Editing a minibinder against a sensor histidine kinase

The target was a sensor histidine kinase from Archangiaceae, possibly a single domain of the full protein. Its site combined helices bearing charged and nonpolar side chains with a loop containing phenylalanine, threonine and glycine.

Target sequence: MQLHSHVRANERVLTDLNALVEEQLSLISQSLRSTHPGLEVLFHKDLDPDLGWVKLAPQDFGRALLNLINNSLYAVAEKRKQVGPGFTPEVTVSIRSEGSRVRLLIRDNGTGIPRKLHDKVFSPFFTTKPAGVGTGLGLAICHDIVVRQHRGEIRLDSVEGQYTEFLLVLPRADVKR

Starting binder sequence: EFSEETRDALEYADQNPDTPAYKEFAKRRQELAEDWEKNGGKLSEENRAFFKRFLKEMRELYLKSR

The predicted pose of the binder on its target:
């Protein structure tokens, strides 16, 4: 287990990404009652049991995962308020091996994101949340972690009123020198 | 871009929205967003100085909370 000190937390090491995802979901489940009282969410996990090791910075990548999942929770909570008890909030995390890369998908059935805002979601300071809720930097930080730090890709697919889906694609190991 | 120190400060800020510094940031957040977009991915000198002060205050609080 690689628990890096704060000074060294950005080092990429061979990591059990499935275990990291389980850890973040556990943290969110523990806090859900206080952050979203009365909200029941179906969490679906579709993890590749034979994924193997992925070279990543566990503390930083865990933070990116928490940011994405918390956004999904906000979106389903808002839709629950809008639609009421007939709507079942759902969040799905899927991982698949893809040769030298790994695909991680985080999907929710929440409010979705209007098409006109898709190009802005990763911009610093952008948020659709009310004033005083969030810094608007969570997705910008996720982008920095995935793209700059891990040389990966992050993409949005969303339909307003229906779903939001973030796809992360990471190299399993360091890119060739 | 987002140093480890900056990420820690922002995590603390998200967990502690009742601080005076966070409230000042919240009032100005939309201006920062508009400035960033208008200037092609950069903040004006004034807004960058404001954001740096915010991050410094959040980091100081983070270190005291350790």
């Amino acid at each position: 287990m690689q628990l890096h000190s704060h000074v060294r937390a950005n080092e990429r090491v061979l990591t059990d990404l499935n275990a990291l995802v389980e850890e973040q979901l556990s943290l969110i489940s523990q806090s859900l009652r206080s952050t979203h009282p009365g909200l029941e969410v179906l969490f679906h996990k579709d993890l590749d049991p034979d994924l193997g090791w992925v070279k990543l910075a566990p503390q930083d990548f865990g933070r990116a995962l928490l940011n994405l999942i918390n956004n999904s929770l906000y979106a389903v909570a808002e839709k629950r308020k809008q639609v009421g008890p007939g709507f079942t909030p759902e969040v799905t995390v899927s991982i698949r091996s893809e040769g030298s890369r790994v695909r991680l998908l985080i999907r929710d059935n929440g409010t979705g994101i209007p098409r006109k805002l898709h190009d802005k979601v990763f911009s610093p300071f952008f948020t659709t949340k009310p004033a005083g809720v969030g810094t608007g930097l969570g997705l910008a930080i996720c982008h920095d972690i995935v793209v700059r730090q891990h040389r990966g890709e992050i993409r949005l697919d969303s339909v307003e009123g229906q779903y939001t889906e973030f796809l992360l694609v990471l190299p399993r190991a360091d890119v060739k020198r | 871009e987002f140093s480890e120190e900056t990420r820690d400060a922002l995590e603390y800020a998200d967990q502690n929205p009742d601080t005076p510094a966070y409230k000042e940031f919240a009032k100005r957040r939309q201006e920062l967003a508009e400035d960033w977009e208008k200037n092609g991915g950069k903040l004006s000198e004034e807004n960058r100085a404001f954001f740096k002060r915010f991050l410094k205050e959040m980091r100081e609080l983070y270190l005291k909370s350790r």

All structures and outcomes described here were computed, not measured. The binder had 66 residues and three helices. Helix 1 faced target Asp60, Arg63 and Ile141, while helix 2 ran along the target loop from Pro124 to Thr135. Each variant was made by editing the current lead, initially the starting binder, and was compared with it.

D8W+R59D replaced binder Asp8, which formed a salt bridge from helix 1 to target Arg63, and Arg59 in helix 3, which grazed target His6. The variant's predicted affinity sank below that of the current lead. Trp8 lay against target His6, Val7 and Arg8, and Asp59 brushed target His4. The new packing may not have repaid the lost salt bridge.

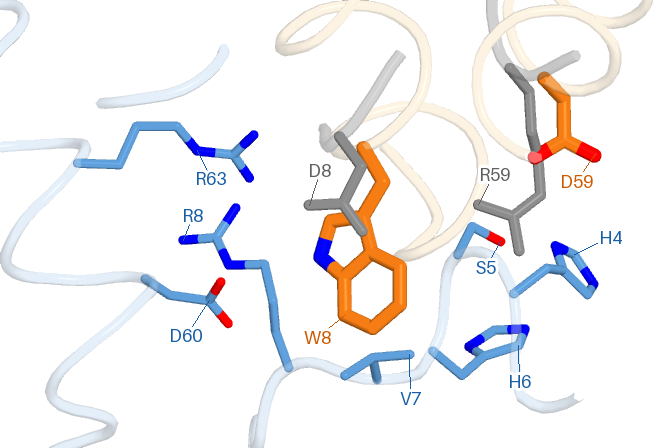
D8W+R59D is shown near target His4, His6, Arg8 and Arg63, with old side chains gray, new ones orange and target residues blue. In every panel, a dashed line is a polar contact in that particular model; the text counts only contacts that most of the models share.

E1Y+E37I changed the binder's terminal Glu1, which skimmed target Asp144 and Arg148, and Glu37 in helix 2, which paired with target Lys120. The computed binding result was rough parity with the current lead, which was retained. Tyr1 rested on target Arg148, while Ile37 gave up the salt bridge, suggesting that this bridge contributed little.

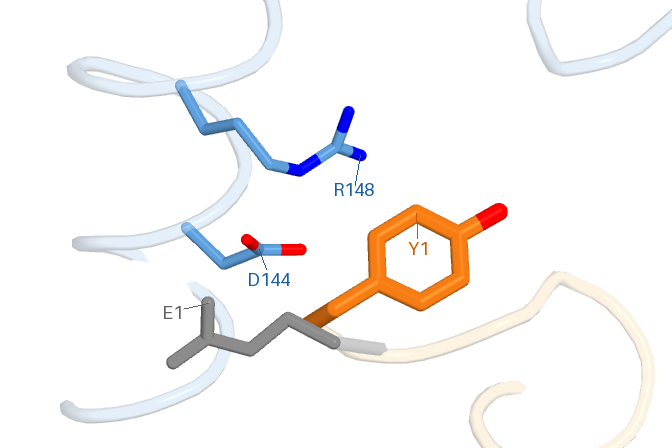
E1Y is shown with target Asp144 and Arg148.

E1D+L32R altered the same terminal residue along with binder Leu32, which lay in helix 2 against target Phe125. All told, the variant was predicted to bind more weakly. Asp1 sat near the like charge of target Asp144, and Arg32 still met Phe125. Either repulsion at the terminus or a charge in the nonpolar cluster could have been responsible.

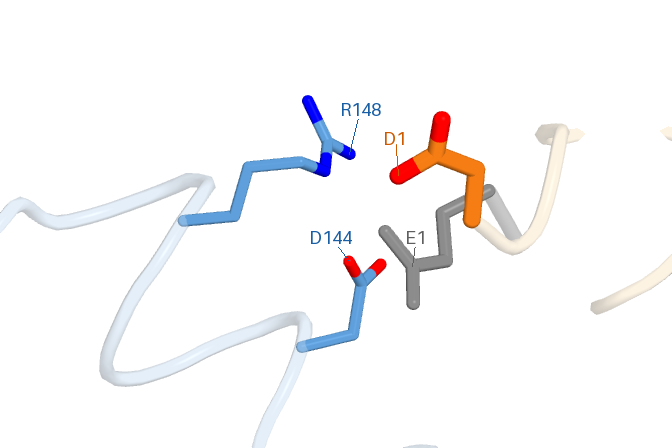
E1D is shown with target Asp144 and Arg148.

R7A+L43I replaced binder Arg7 in helix 1, which bridged to target Asp60 and Asp144, hydrogen-bonded to Gln149 and covered Ile141 and Ile145. It also changed Leu43, a binder loop residue touching target Phe125. With both edits applied, modelled binding was reduced. Ala7 touched only target Arg63, and Ile43 made no lasting contact, so the cost could have come from either position.

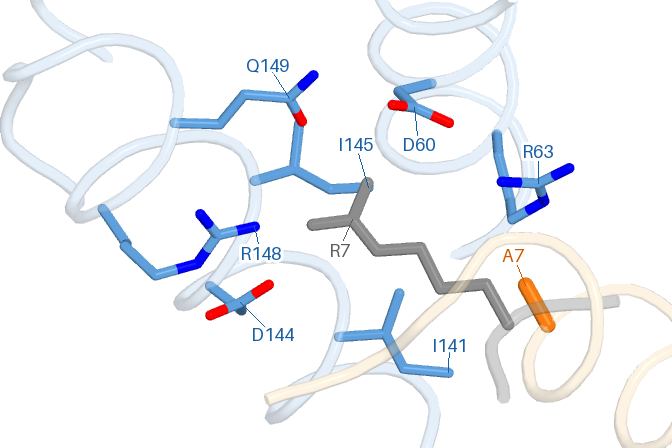
R7A is shown with target Asp60, Arg63, Ile141, Asp144 and Ile145.

R7K changed only that arginine, which had also sat near the positive charge of target Arg148. The edit made predicted binding stronger. Lys7 kept the bridge to target Asp60 and the packing against both isoleucines, so a long, positive side chain seemed to suit this mixed surface. The contacts did not clearly explain its advantage, since it lost the Asp144 bridge and traded proximity to Arg148 for proximity to target Arg63. R7K was carried forward.

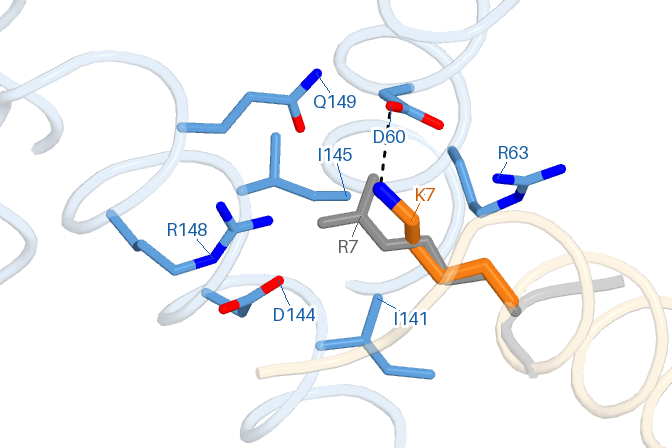
R7K is shown with target Asp60, Arg63, Ile141, Ile145 and Arg148.

L10Y+E11R changed two neighbors in helix 1, Leu10 against target Leu137 and Ile141, and Glu11 paired with target Arg63. Predicted affinity fell far below that of the current lead. Tyr10 hydrogen-bonded to target Asn67 and Arg11 bridged to target Asp60, but binder Phe2 lost contact with Leu137. The bulky ring, the reversed charge or both may have unsettled the helix.

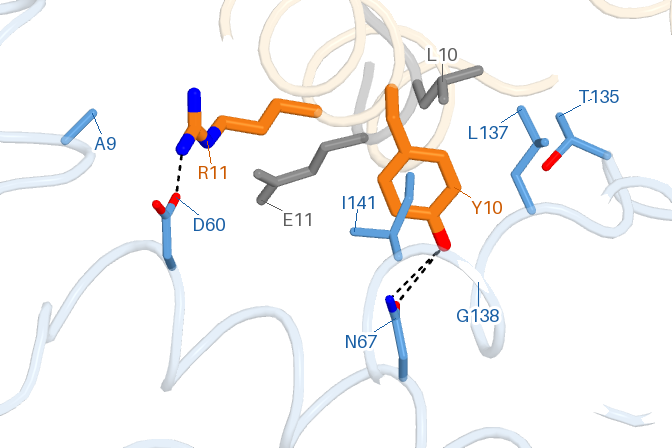
L10Y+E11R is shown with target Asp60, Asn67, Leu137 and Ile141.

Y22H+L32A edited helix 2, where Tyr22 hydrogen-bonded to the backbone of target Gly134 and Leu32 touched target Phe125. The computed result was a large loss of binding relative to the current lead. The binder could not be placed reliably, leaving its contacts unknown. Shortening both side chains plausibly loosened its hold on the target loop at two points.

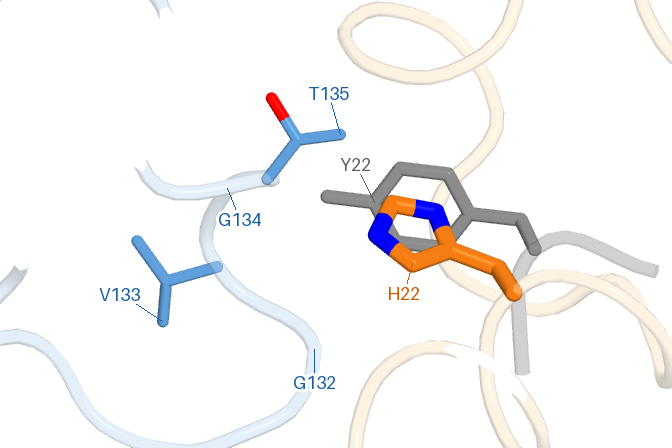
Y22H is shown with target Gly132, Val133, Gly134 and Thr135.

L32V changed only the binder leucine beside target Phe125. Overall, the variant was expected to bind more weakly. Val32 still touched the ring, and new contacts appeared elsewhere, so the cause was not obvious. Valine's shorter reach and lower preference for helices were possible reasons.

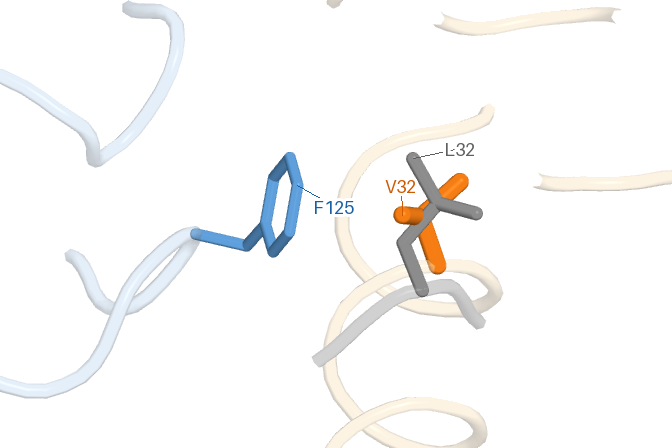
L32V is shown with target Phe125.

E1S+F25Y replaced the binder's loosely engaged Glu1 and its Phe25, which lay in helix 2 against target Phe125 and Thr135. With these edits, predicted binding was enhanced. Tyr25 preserved that packing and added a hydrogen bond to the Thr135 backbone, as did binder Asp14. Ser1 remained marginal, making the tyrosine hydroxyl the likelier cause, although it was not tested alone. Both edits entered the current lead.

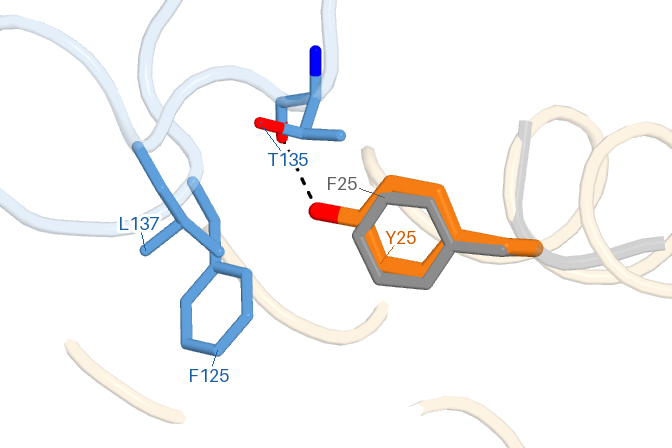
F25Y is shown with target Phe125, Thr135 and Leu137.

S1K+R29Q changed the binder's peripheral Ser1 and its Arg29 in helix 2, which lay across target Phe125 and Thr127 and bonded to the Phe125 backbone. The pair made modelled binding weaker. Lys1 touched target Arg148, while Gln29 exchanged the arginine's contacts for a bond to the target Thr135 backbone. Lost packing on the loop may have been the cost.

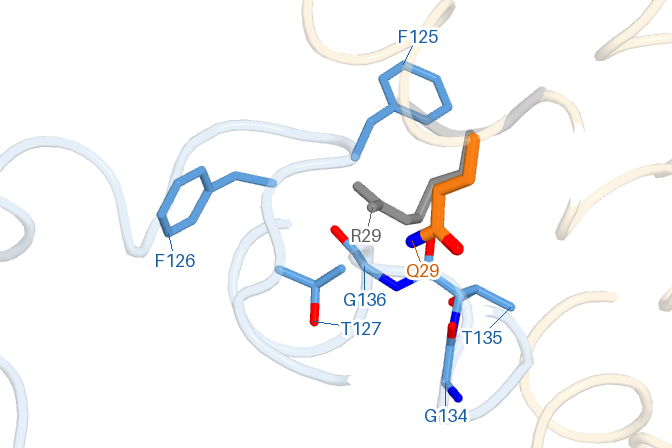
R29Q is shown with target Phe125, Thr127 and Thr135.

L10N+P17T replaced binder Leu10, by then touching target Thr135, Leu137 and Ile141, and Pro17, a binder loop residue grazing target Gly132. Predicted affinity rose above that of the current lead. Asn10 stayed against both nonpolar residues and hydrogen-bonded to Thr135, which also gained a bond from binder Asp14. Thr17 hardly met the target. A richer polar network was a plausible reason, though removing proline might also have helped. Both edits were kept.

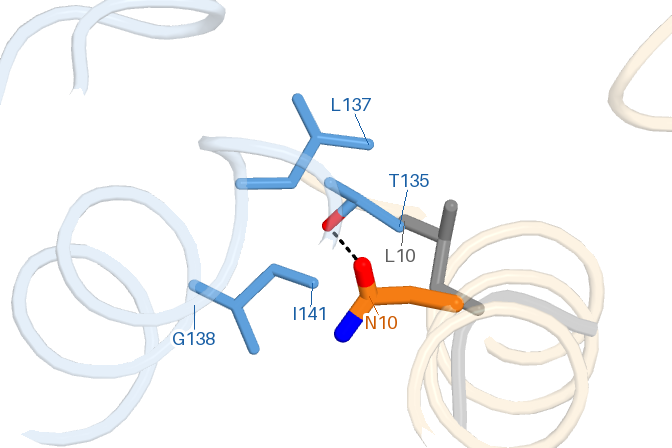
L10N is shown with target Thr135, Leu137, Gly138 and Ile141.

N10R+R29Q changed the binder asparagine bonded to target Thr135 and the arginine resting on target Phe125 and Thr127. The result was a loss of predicted binding relative to the current lead. Arg10 bonded to target Asn67 instead of Thr135, while Gln29 bonded to the backbones of Phe125 and Thr135. These new bonds apparently did not compensate, but the two edits' effects could not be separated.

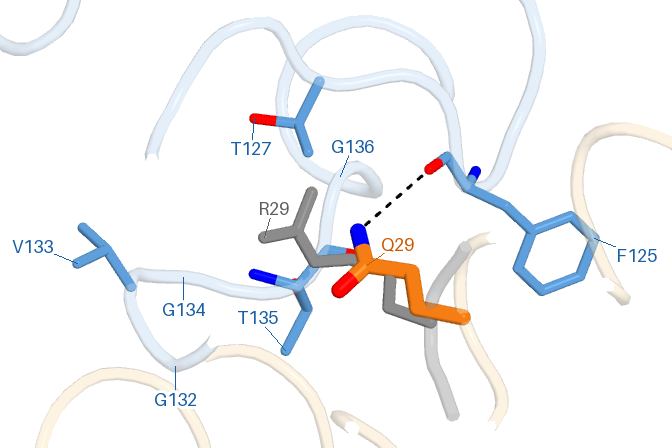
R29Q is shown with target Phe125, Thr127, Gly134 and Thr135.

A33K lengthened binder Ala33, which touched target Phe125 from helix 2. On balance, the variant was predicted to bind about as well as the current lead, and it was not adopted. Lys33 also reached target Phe126, suggesting room for a flexible chain but little reward for the extra contact.

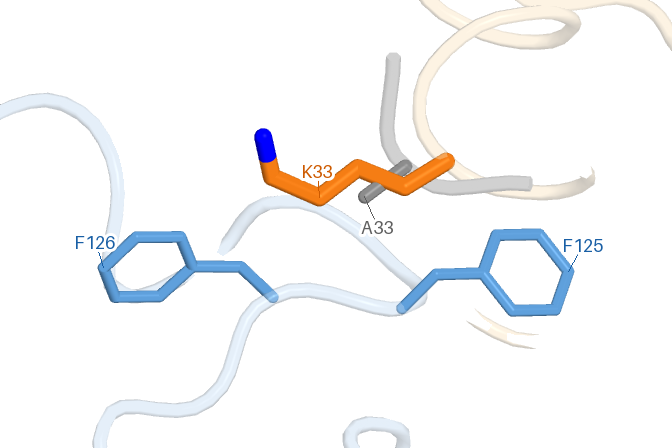
A33K is shown with target Phe125 and Phe126.

A33Y+L43A changed two binder residues that both touched target Phe125. With the pair applied, computed binding was greatly reduced. No dependable arrangement of the complex emerged. A rigid ring at position 33 may have crowded the pocket around Phe125, or alanine at 43 may have removed part of its wall.

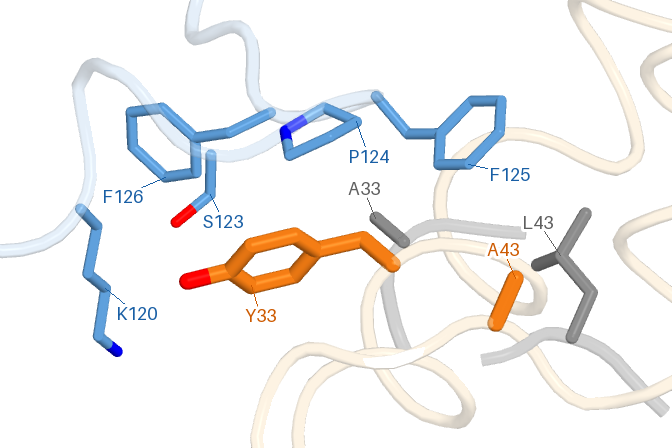
A33Y+L43A is shown with target Pro124, Phe125 and Phe126.

R29V+E37Y replaced binder Arg29, lying over target Phe125 and Thr127, and Glu37, the partner of target Lys120. Predicted affinity dropped far below that of the current lead. Val29 scarcely reached the loop, Tyr37 rested on target Ser123, and binder Tyr25 lost its contact with Phe125. A short, branched residue at 29 probably left that ring poorly enclosed.

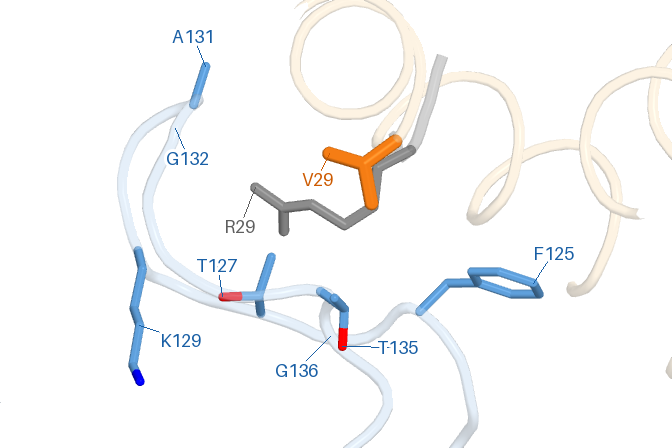
R29V is shown with target Phe125, Thr127 and Thr135.

R29S changed only the binder arginine covering target Phe125 and Thr127. The edit made predicted binding weaker. Ser29 merely brushed Phe125, and binder Tyr25 again lost contact with it. This supported the inference that the long arginine both covered the loop and helped seat its neighbor.

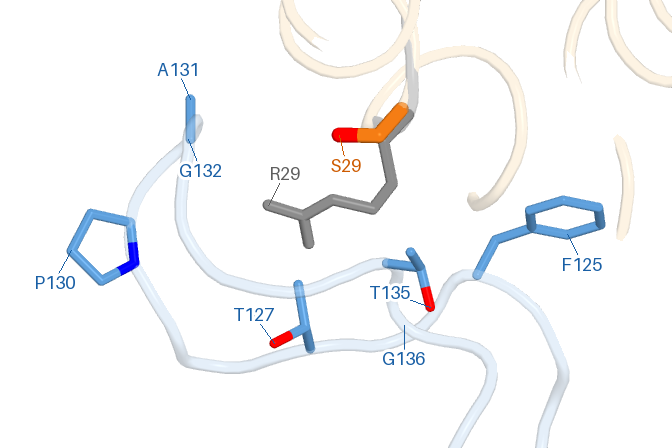
R29S is shown with target Phe125, Thr127 and Thr135.

A33M+E37Y changed binder Ala33, beside target Phe125, and Glu37, bridged to target Lys120. Computed binding came out about level with the current lead, which stayed in place. Met33 touched target Phe125 and Phe126, while Tyr37 made only slight contact. This tolerance of E37Y pointed to R29V as the main cause of the large loss when those two were paired.

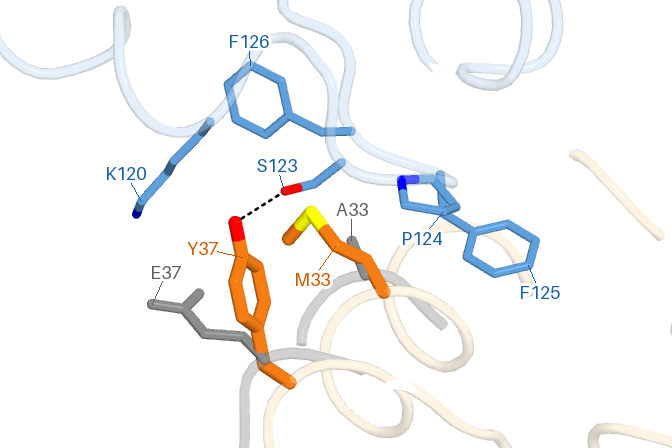
A33M+E37Y is shown with target Lys120, Ser123, Phe125 and Phe126.

The best design overall carried E1S+R7K+L10N+P17T+F25Y. It was predicted to bind far better than the starting binder, with a confidently modelled interface.

Final binder sequence: SFSEETKDANEYADQNTDTPAYKEYAKRRQELAEDWEKNGGKLSEENRAFFKRFLKEMRELYLKSR

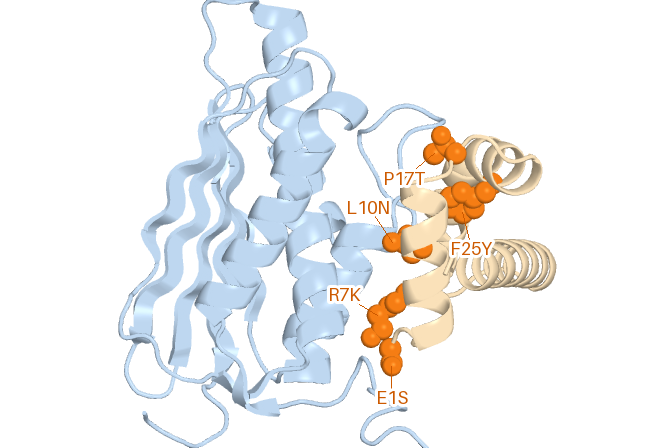
The final complex is shown with the target pale blue, the binder pale orange and side chains that differ from the start as orange spheres.

The predictions favored a binder that enclosed target Phe125 with Tyr25, Arg29, Leu32, Ala33, Trp36, Leu43 and Phe51. Single edits supported the long arginine at 29 and leucine at 32. Along the rest of the target loop, hydrogen-bonding side chains were favored, with binder Asn10, Asp14 and Tyr25 engaging target Thr135 and binder Tyr22 holding the backbone from Gly132 to Gly134. Against the target helices, the preferred arrangement had binder Phe2 on target Ile141, a lysine at 7 reaching target Asp60, and acidic residues at 4, 8 and 11 around target Arg63.

Binder positions 1 and 37 tolerated some variety, and 33 accepted flexible chains without gain. The predictions argued against shortening residue 29 or 32. On the less certain evidence of paired edits, they also argued against shortening 7 or 22, replacing Leu43, placing a large side chain at 10 or a ring at 33, and removing the acids that faced target Arg63.